User: A phenylalanine in a loop is the only aromatic residue at this site on the anti-sigma factor antagonist from Actinomycetota. What does a helical minibinder need to sit there?

Target: MSGAEATEFSVETIGSAHGAPVLAVHGQADLHTAPELRAAITNAIDGGAKGMVVDLSEATFIDSMTLGVLLGAVKRLRPTGGKVGIVCVDPHIRRIFEITLLDRVFSIHTDRAGALAVADGSA

Starting binder: MTLEELGELIAEKFKEKYDPENATAEDAQEFHEEFKKTPEYEEIGEEIKKELGIDDLTPQELDAFIVAQVYEFIERIQSQ

Computed backbone of the complex, before any changes:
């Protein structure tokens, strides 16, 4: 068994009893991995999340399918007034949010604490 | 042309083929795949570069702009 590249893409859900969950994304987020991210988002919302953070600080790439999944999360949270916060430090990835005007839809932060303050406080 | 005006242009093209009141994520993806084949796709890319004053725009960034504008338009219409 090759041990290299065993965790090329992953989504880890980190939650709290009273706070918004954090979905930590690792690796390349693209067409092939979008269903896993969507499932993680759906599971959080079905579990009662009123807001969430998607942490892209360990993501190496995102594409239009991934952006669509994130917008789907906004759509799912709208009836409850929930917000989606993004953690993004990579200038290339952050530029994608700026060009797409999605920095008007998502709260973009350089760390989890800032993103959680928005996601937790919006309820 | 501002990015918002470009987004409105994309939304108008979407409406030519799809009913935004009933549009689905699949419709947005189908539109995007078809739009990439049109001369307007490259023209939007050139307008983005001009408006932002940048000399590079990757296909991934242009694709992200187009898809985001369609999803946001659908969301806006369906939330009225």
């Amino acid at each position: 068994m090759s041990g290299a590249e065993a965790t090329e893409f992953s989504v880890e859900t980190i939650g709290s009893a009273h706070g918004a969950p954090v979905l930590a994304v690792h690796g390349q987020a693209d067409l092939h991995t979008a269903p896993e991210l969507r499932a993680a988002i759906t599971n959080a919302i079905d579990g009662g999340a009123k807001g969430m953070v998607v942490d892209l600080s360990e993501a190496t790439f995102i594409d239009s399918m991934t952006l669509g999944v994130l917008l789907g999360a906004v759509k799912r949270l709208r009836p409850t007034g929930g917000k989606v916060g993004i953690v993004c430090v990579d200038p290339h990835i952050r530029r994608i949010f700026e060009i797409t005007l999605l920095d008007r839809v998502f709260s973009i932060h350089t760390d989890r604490a800032g993103a959680l303050a928005v996601a937790d406080g919006s309820a | 042309m501002t990015l918002e005006e470009l987004g409105e242009l994309i939304a108008e093209k979407f409406k030519e083929k799809y009913d935004p009141e009933n549009a689905t994520a699949e419709d947005a993806q189908e539109f995007h795949e078809e739009f990439k084949k049109t001369p307007e796709y490259e023209e939007i890319g050139e307008e983005i570069k001009k408006e932002l004053g940048i000399d590079d725009l990757t296909p991934q960034e242009l694709d992200a702009f187009i898809v985001a504008q369609v999803y946001e338009f659908i969301e806006r219409i369906q939330s009225q």

Advisor: We can follow mutations in the binder, comparing each mutant with the working design, the best so far. All structures and binding changes come from a model's assessment of each predicted interface, and none is measured.

User: What about H32Y, I54V and E61T together?

Advisor: The binder's His32 grazes target Ser64, and its loop residue Ile54 grazes Arg95. Glu61, in helix 4, lies against target Ile99 and forms a salt bridge with Arg95. The mutant is a poorer predicted binder, with no reliable placement on the target. Losing the salt bridge may matter, but the mutations cannot be separated.

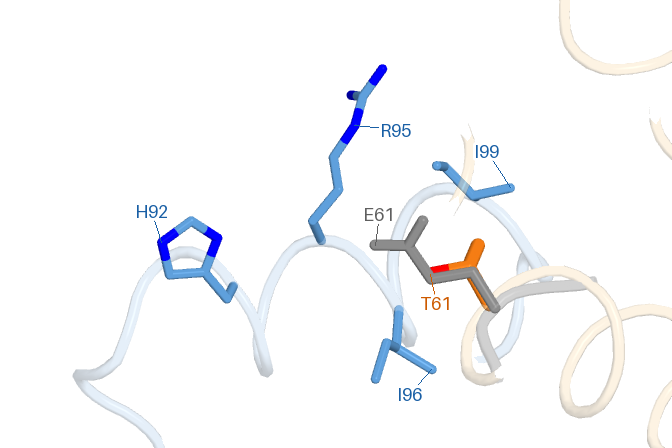
E61T near target Arg95 and Ile99, with the old side chain gray, the new one orange and target residues blue. Only one of the repeated predictions is pictured each time, with dashes for its possible hydrogen bonds; some don't hold up in repeat predictions, and the text doesn't count them.

User: And E61K with V67A?

Advisor: These replace the same glutamate and Val67, which rests on target Ser64. This too is a poorer predicted binder, and its pose is uncertain. Lysine could repel target Arg95, though the smaller alanine may also contribute.

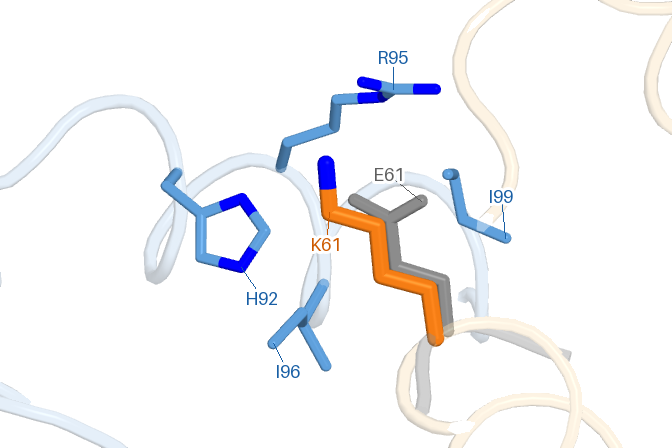
E61K, laid onto the earlier design's pose, near target Arg95 and Ile99.

User: What do L9I and A25E do?

Advisor: Neither Leu9 in helix 1 nor Ala25 in helix 2 touches the target consistently. The pair gives a better predicted binder and becomes the working design. The new residues make no steady contact either, so the contacts leave the gain unexplained.

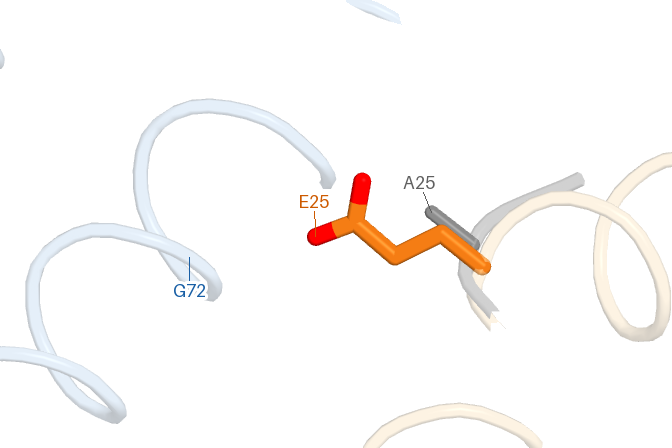
A25E near target Gly72.

User: What happens with A64F?

Advisor: The binder's Ala64, in helix 4, lightly touches target Ser64, Leu67, Ile96 and Thr100. With phenylalanine, it is a far poorer predicted binder and has no dependable pose. There is probably too little room for a ring where the helix approaches the target so closely.

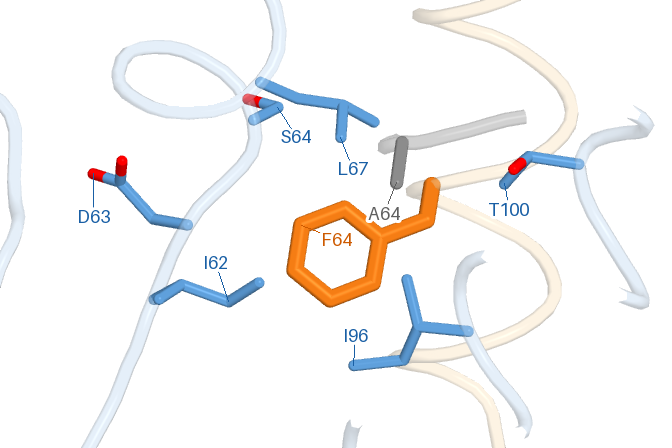
A64F among target Ser64, Leu67, Ile96 and Thr100.

User: How about E25H?

Advisor: The binder's Glu25 still lacks a steady partner on the target. Histidine makes a poorer predicted binder that cannot be placed confidently. Contacts offer no explanation, although a negative charge may suit this arginine-rich site.

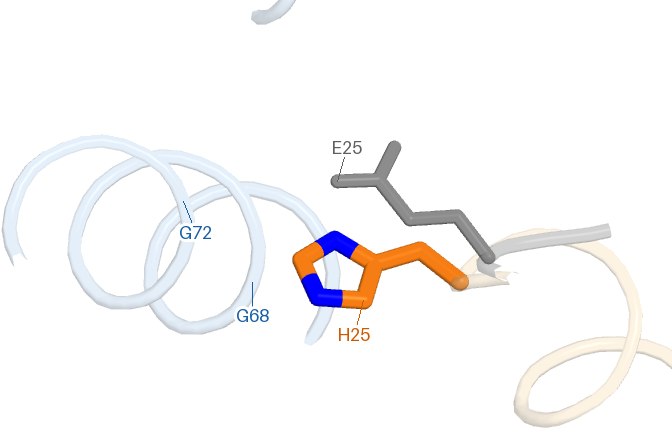
E25H near target Gly68 and Gly72.

User: And A64Y?

Advisor: This again replaces the alanine that brushes target Ser64, Leu67, Ile96 and Thr100. The result is a poorer predicted binder with an unresolved pose, so Ala64 stays. Tyrosine likely meets the same shortage of space as phenylalanine.

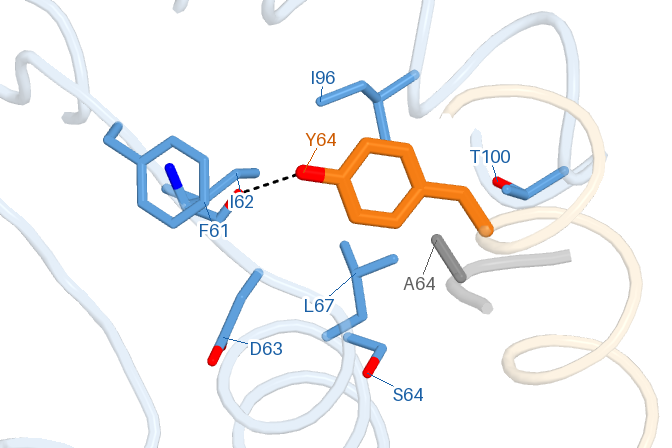
A64Y among target Ser64, Leu67, Ile96 and Thr100.

User: What does Q69K change?

Advisor: Gln69, in binder helix 4, hydrogen-bonds to the backbone of target Thr100. The lysine mutant is a better predicted binder and is carried forward. The hydrogen bond persists, binder Gln29 gains contact with target Met65 and Glu61 with Arg95, while Glu72 leaves Val105. A positive amine may suit the backbone oxygen at the end of this target helix.

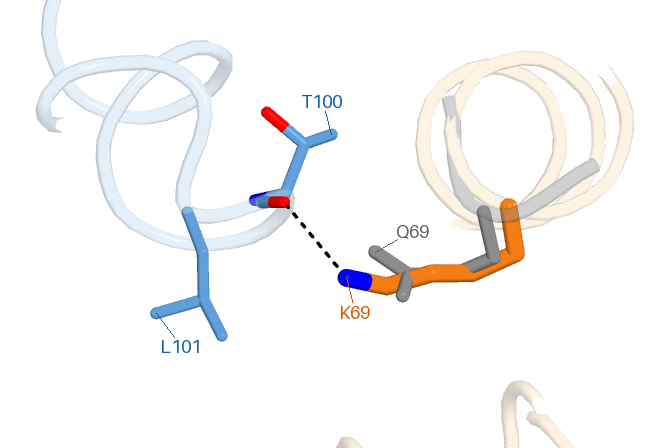
Q69K beside target Thr100 and Leu101.

User: What about I54K and V67K?

Advisor: The binder's Ile54 skims target Arg95, and Val67 sits against Ser64. Together the lysines yield a poorer predicted binder. Lys67 reaches target Ser64 and Gly68, but Lys54 puts positive charge near Arg95. Binder Leu52 gains contact with Ile99, and Glu75 stops lying against Arg78. Repulsion is a plausible cause, though neither lysine is tested alone.

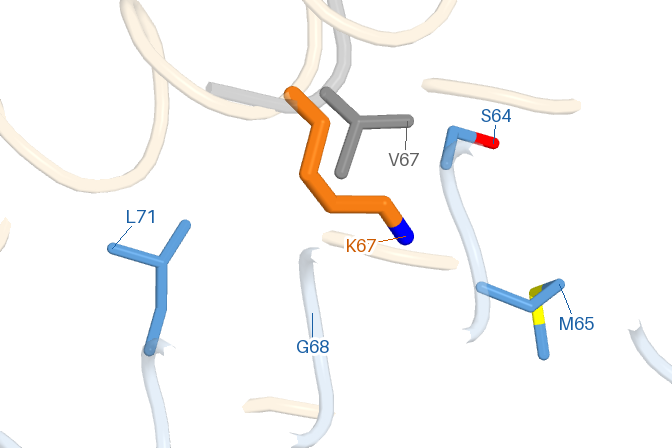
V67K near target Ser64, Met65 and Gly68.

User: And Q60N?

Advisor: Gln60, near the start of binder helix 4, touches target Phe61 and Ile96 and hydrogen-bonds to the backbone of Ile62. This mutant is a far better predicted binder and takes over as the working design. Asn60 keeps Phe61 and the hydrogen bond, trading Ile96 for Asp63. The shorter amide probably fits this target loop more closely, with less flexibility to lose.

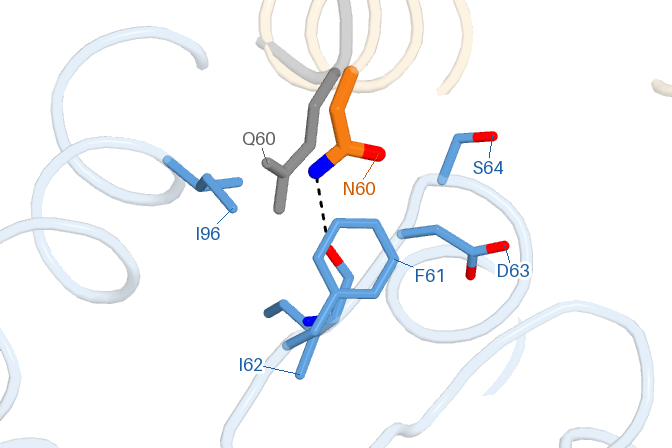
Q60N beside target Phe61, Ile62, Asp63 and Ile96.

User: What about its neighbor, P59Q?

Advisor: The binder's Pro59 has no lasting target contact. The mutant is neither a better nor a poorer predicted binder, so proline stays. Glutamine finds no partner either, suggesting that this position lies outside the interface.

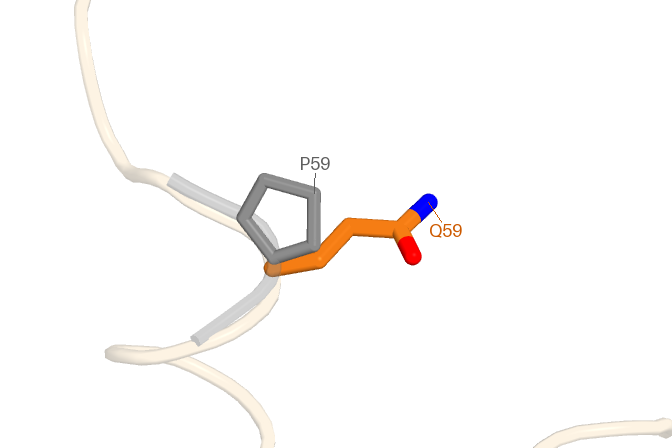
P59Q, with no target residue close enough to draw.

User: How does A64Q fare?

Advisor: The binder's Ala64 makes only light contact with target Ser64, Leu67, Ile96 and Thr100. Glutamine produces a far poorer predicted binder. It hydrogen-bonds to the backbone of target Ile62 and Asp63 and presses against Asp63, Ser64, Leu67 and Ile96. However, binder Asn60 loses Asp63 and Phe65 loses Thr100. As with the rings, bulk probably disturbs the seating of the helix, which extra contacts do not repay.

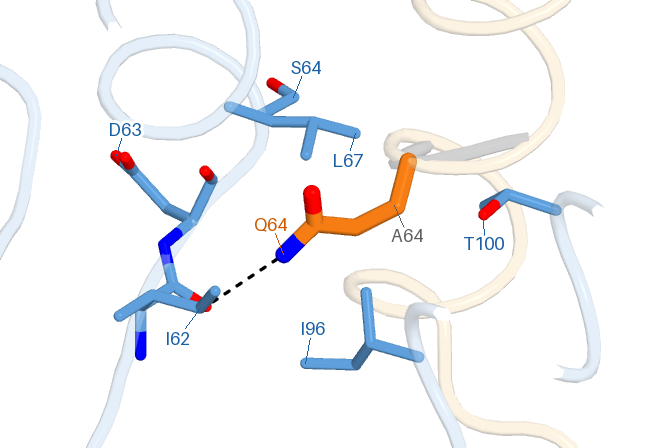
A64Q among target Ile62, Asp63, Ser64, Leu67 and Ile96.

User: What of Q29H, Y71L and E75D together?

Advisor: Gln29, in binder helix 2, touches target Met65. In helix 4, Tyr71 covers target Gly68 and Leu71, while Glu75 lies along Lys75 and Arg78, pairing with the arginine's charge. The combination is a better predicted binder, and all three are kept. His29 retains Met65, the binder's Leu71 meets the target's Leu71, and Asp75 keeps Lys75 and the salt bridge. Binder Glu25 now reaches Gly68, and Ser79 hydrogen-bonds to Arg78. Shorter side chains may let the helix settle closer, but no single mutation can be credited.

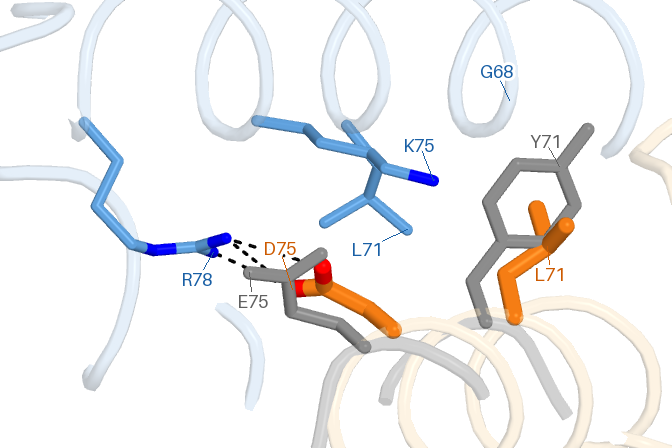
Y71L and E75D facing target Gly68, Leu71, Lys75 and Arg78.

User: And I77V?

Advisor: Ile77, late in binder helix 4, makes no regular contact with the target. The mutant is a comparable predicted binder and is not adopted. Valine also stays clear, so the missing methyl group probably means little to the interface.

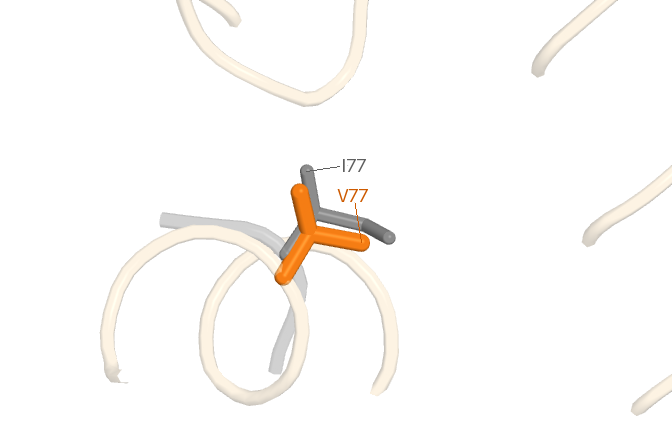
I77V, with no target residue within drawing range.

User: What happens with E25P, H29Y and A68V?

Advisor: The binder's Glu25 now forms a salt bridge with target Arg38 and touches Gly68. His29 meets Met65, and Ala68 meets Thr100 and Leu102. Overall this is an equally good predicted binder, and the working design stands. Pro25 loses its partners, Tyr29 keeps Met65, and Val68 adds target Leu67 and Leu71. Elsewhere, binder Asp56 gains a backbone hydrogen bond to Arg95, while Glu61 eases off Arg95, Phe65 off Thr100 and Gln78 off Lys75. Gains and losses may cancel.

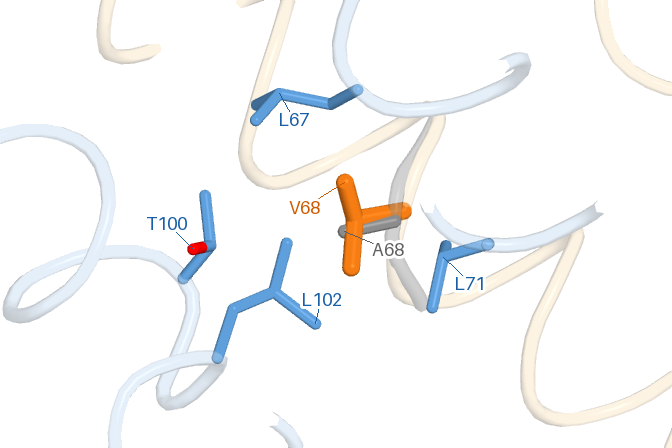
A68V among target Leu67, Leu71, Thr100 and Leu102.

User: What does F65I do?

Advisor: Phe65, in binder helix 4, lies over target Ile99 and Thr100. Isoleucine leaves a poorer predicted binder. It touches the same residues, and binder Leu52 gains Ile99, but Leu57 loses Ile99, and Glu4 loses both Leu101 and its salt bridge with Arg104. The broad ring may help hold the surrounding binder residues in position.

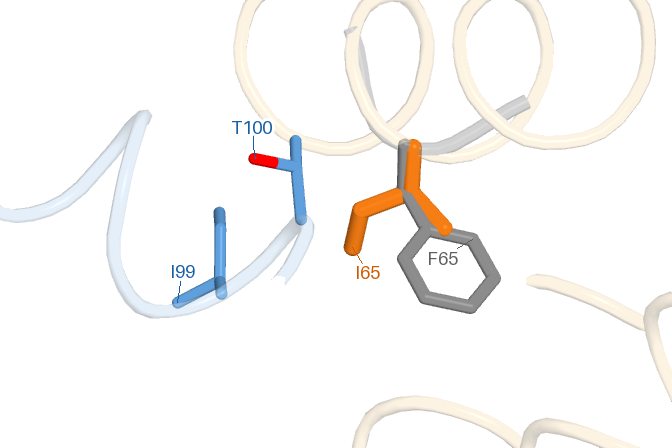
F65I against target Ile99 and Thr100.

User: And E4D, L57H and L71M?

Advisor: Glu4, in binder helix 1, touches target Leu101 and pairs with Arg104. Loop residue Leu57 rests on target Ile99, and Leu71 on the target's Leu71. A far poorer predicted binder results. Met71 keeps its partner, but Asp4 and His57 have none. Binder Asp56 loses its salt bridge with Arg95, and Phe65 loses Ile99 and Thr100. New contacts from Glu25 to the Val69 backbone and Leu52 to Ile99 do not compensate. Aspartate may be too short and histidine too polar, though their effects are not isolated.

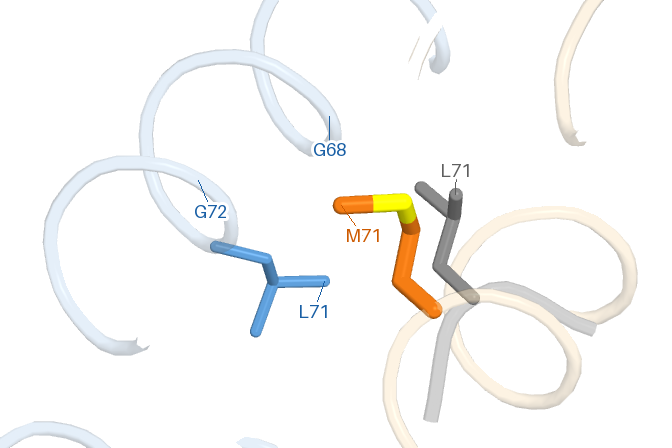
L71M near target Gly68, Leu71 and Gly72.

User: What about N60E?

Advisor: The binder's Asn60 touches target Phe61 and Asp63 and hydrogen-bonds to the Ile62 backbone. With glutamate, the design is a poorer predicted binder, and only the Phe61 contact remains. Glutamate cannot donate a hydrogen bond and may be repelled by Asp63. Like glutamine, it may also be too long.

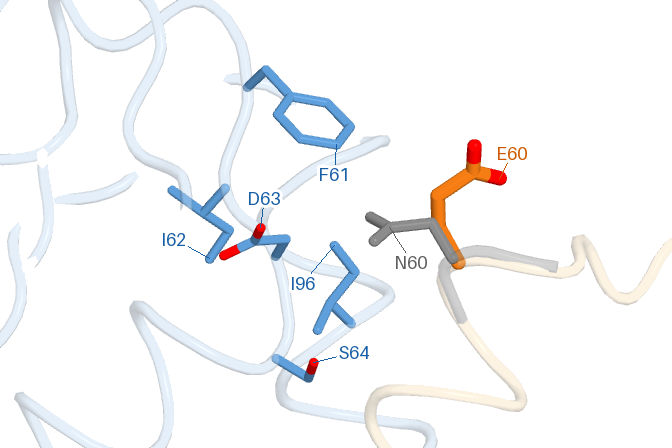
N60E beside target Phe61, Ile62 and Asp63.

User: Which design comes out best, and what does this target want?

Advisor: The best carries L9I, A25E, Q29H, Q60N, Q69K, Y71L and E75D. It is a far better predicted binder than the start, with a confidently modelled interface.

Final binder: MTLEELGEIIAEKFKEKYDPENATEEDAHEFHEEFKKTPEYEEIGEEIKKELGIDDLTPNELDAFIVAKVLEFIDRIQSQ

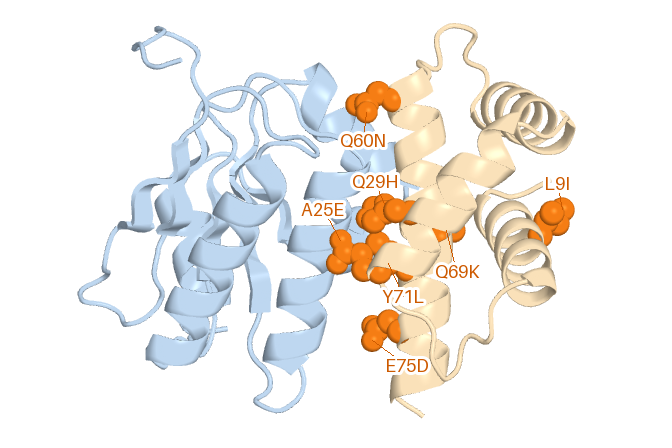
The final complex, with the target pale blue, the binder pale orange and side chains that differ from the start as orange spheres.

Binder helix 4 carries most of the interface. The predictions favor a short amide at position 60 against the target's Phe61 loop, alanine at 64, an aromatic ring at 65 over target Ile99 and Thr100, and lysine at 69 for the Thr100 backbone. Nonpolar residues at binder positions 57, 67, 68 and 71 complete the middle, and acids at 4, 25, 56, 61 and 75 meet the target's arginines around the rim, although support for these comes mostly from contacts and combined mutations. The predictions disfavor bulk at binder position 64, glutamate at 60, isoleucine at 65 and, less certainly, positive charge near target Arg95.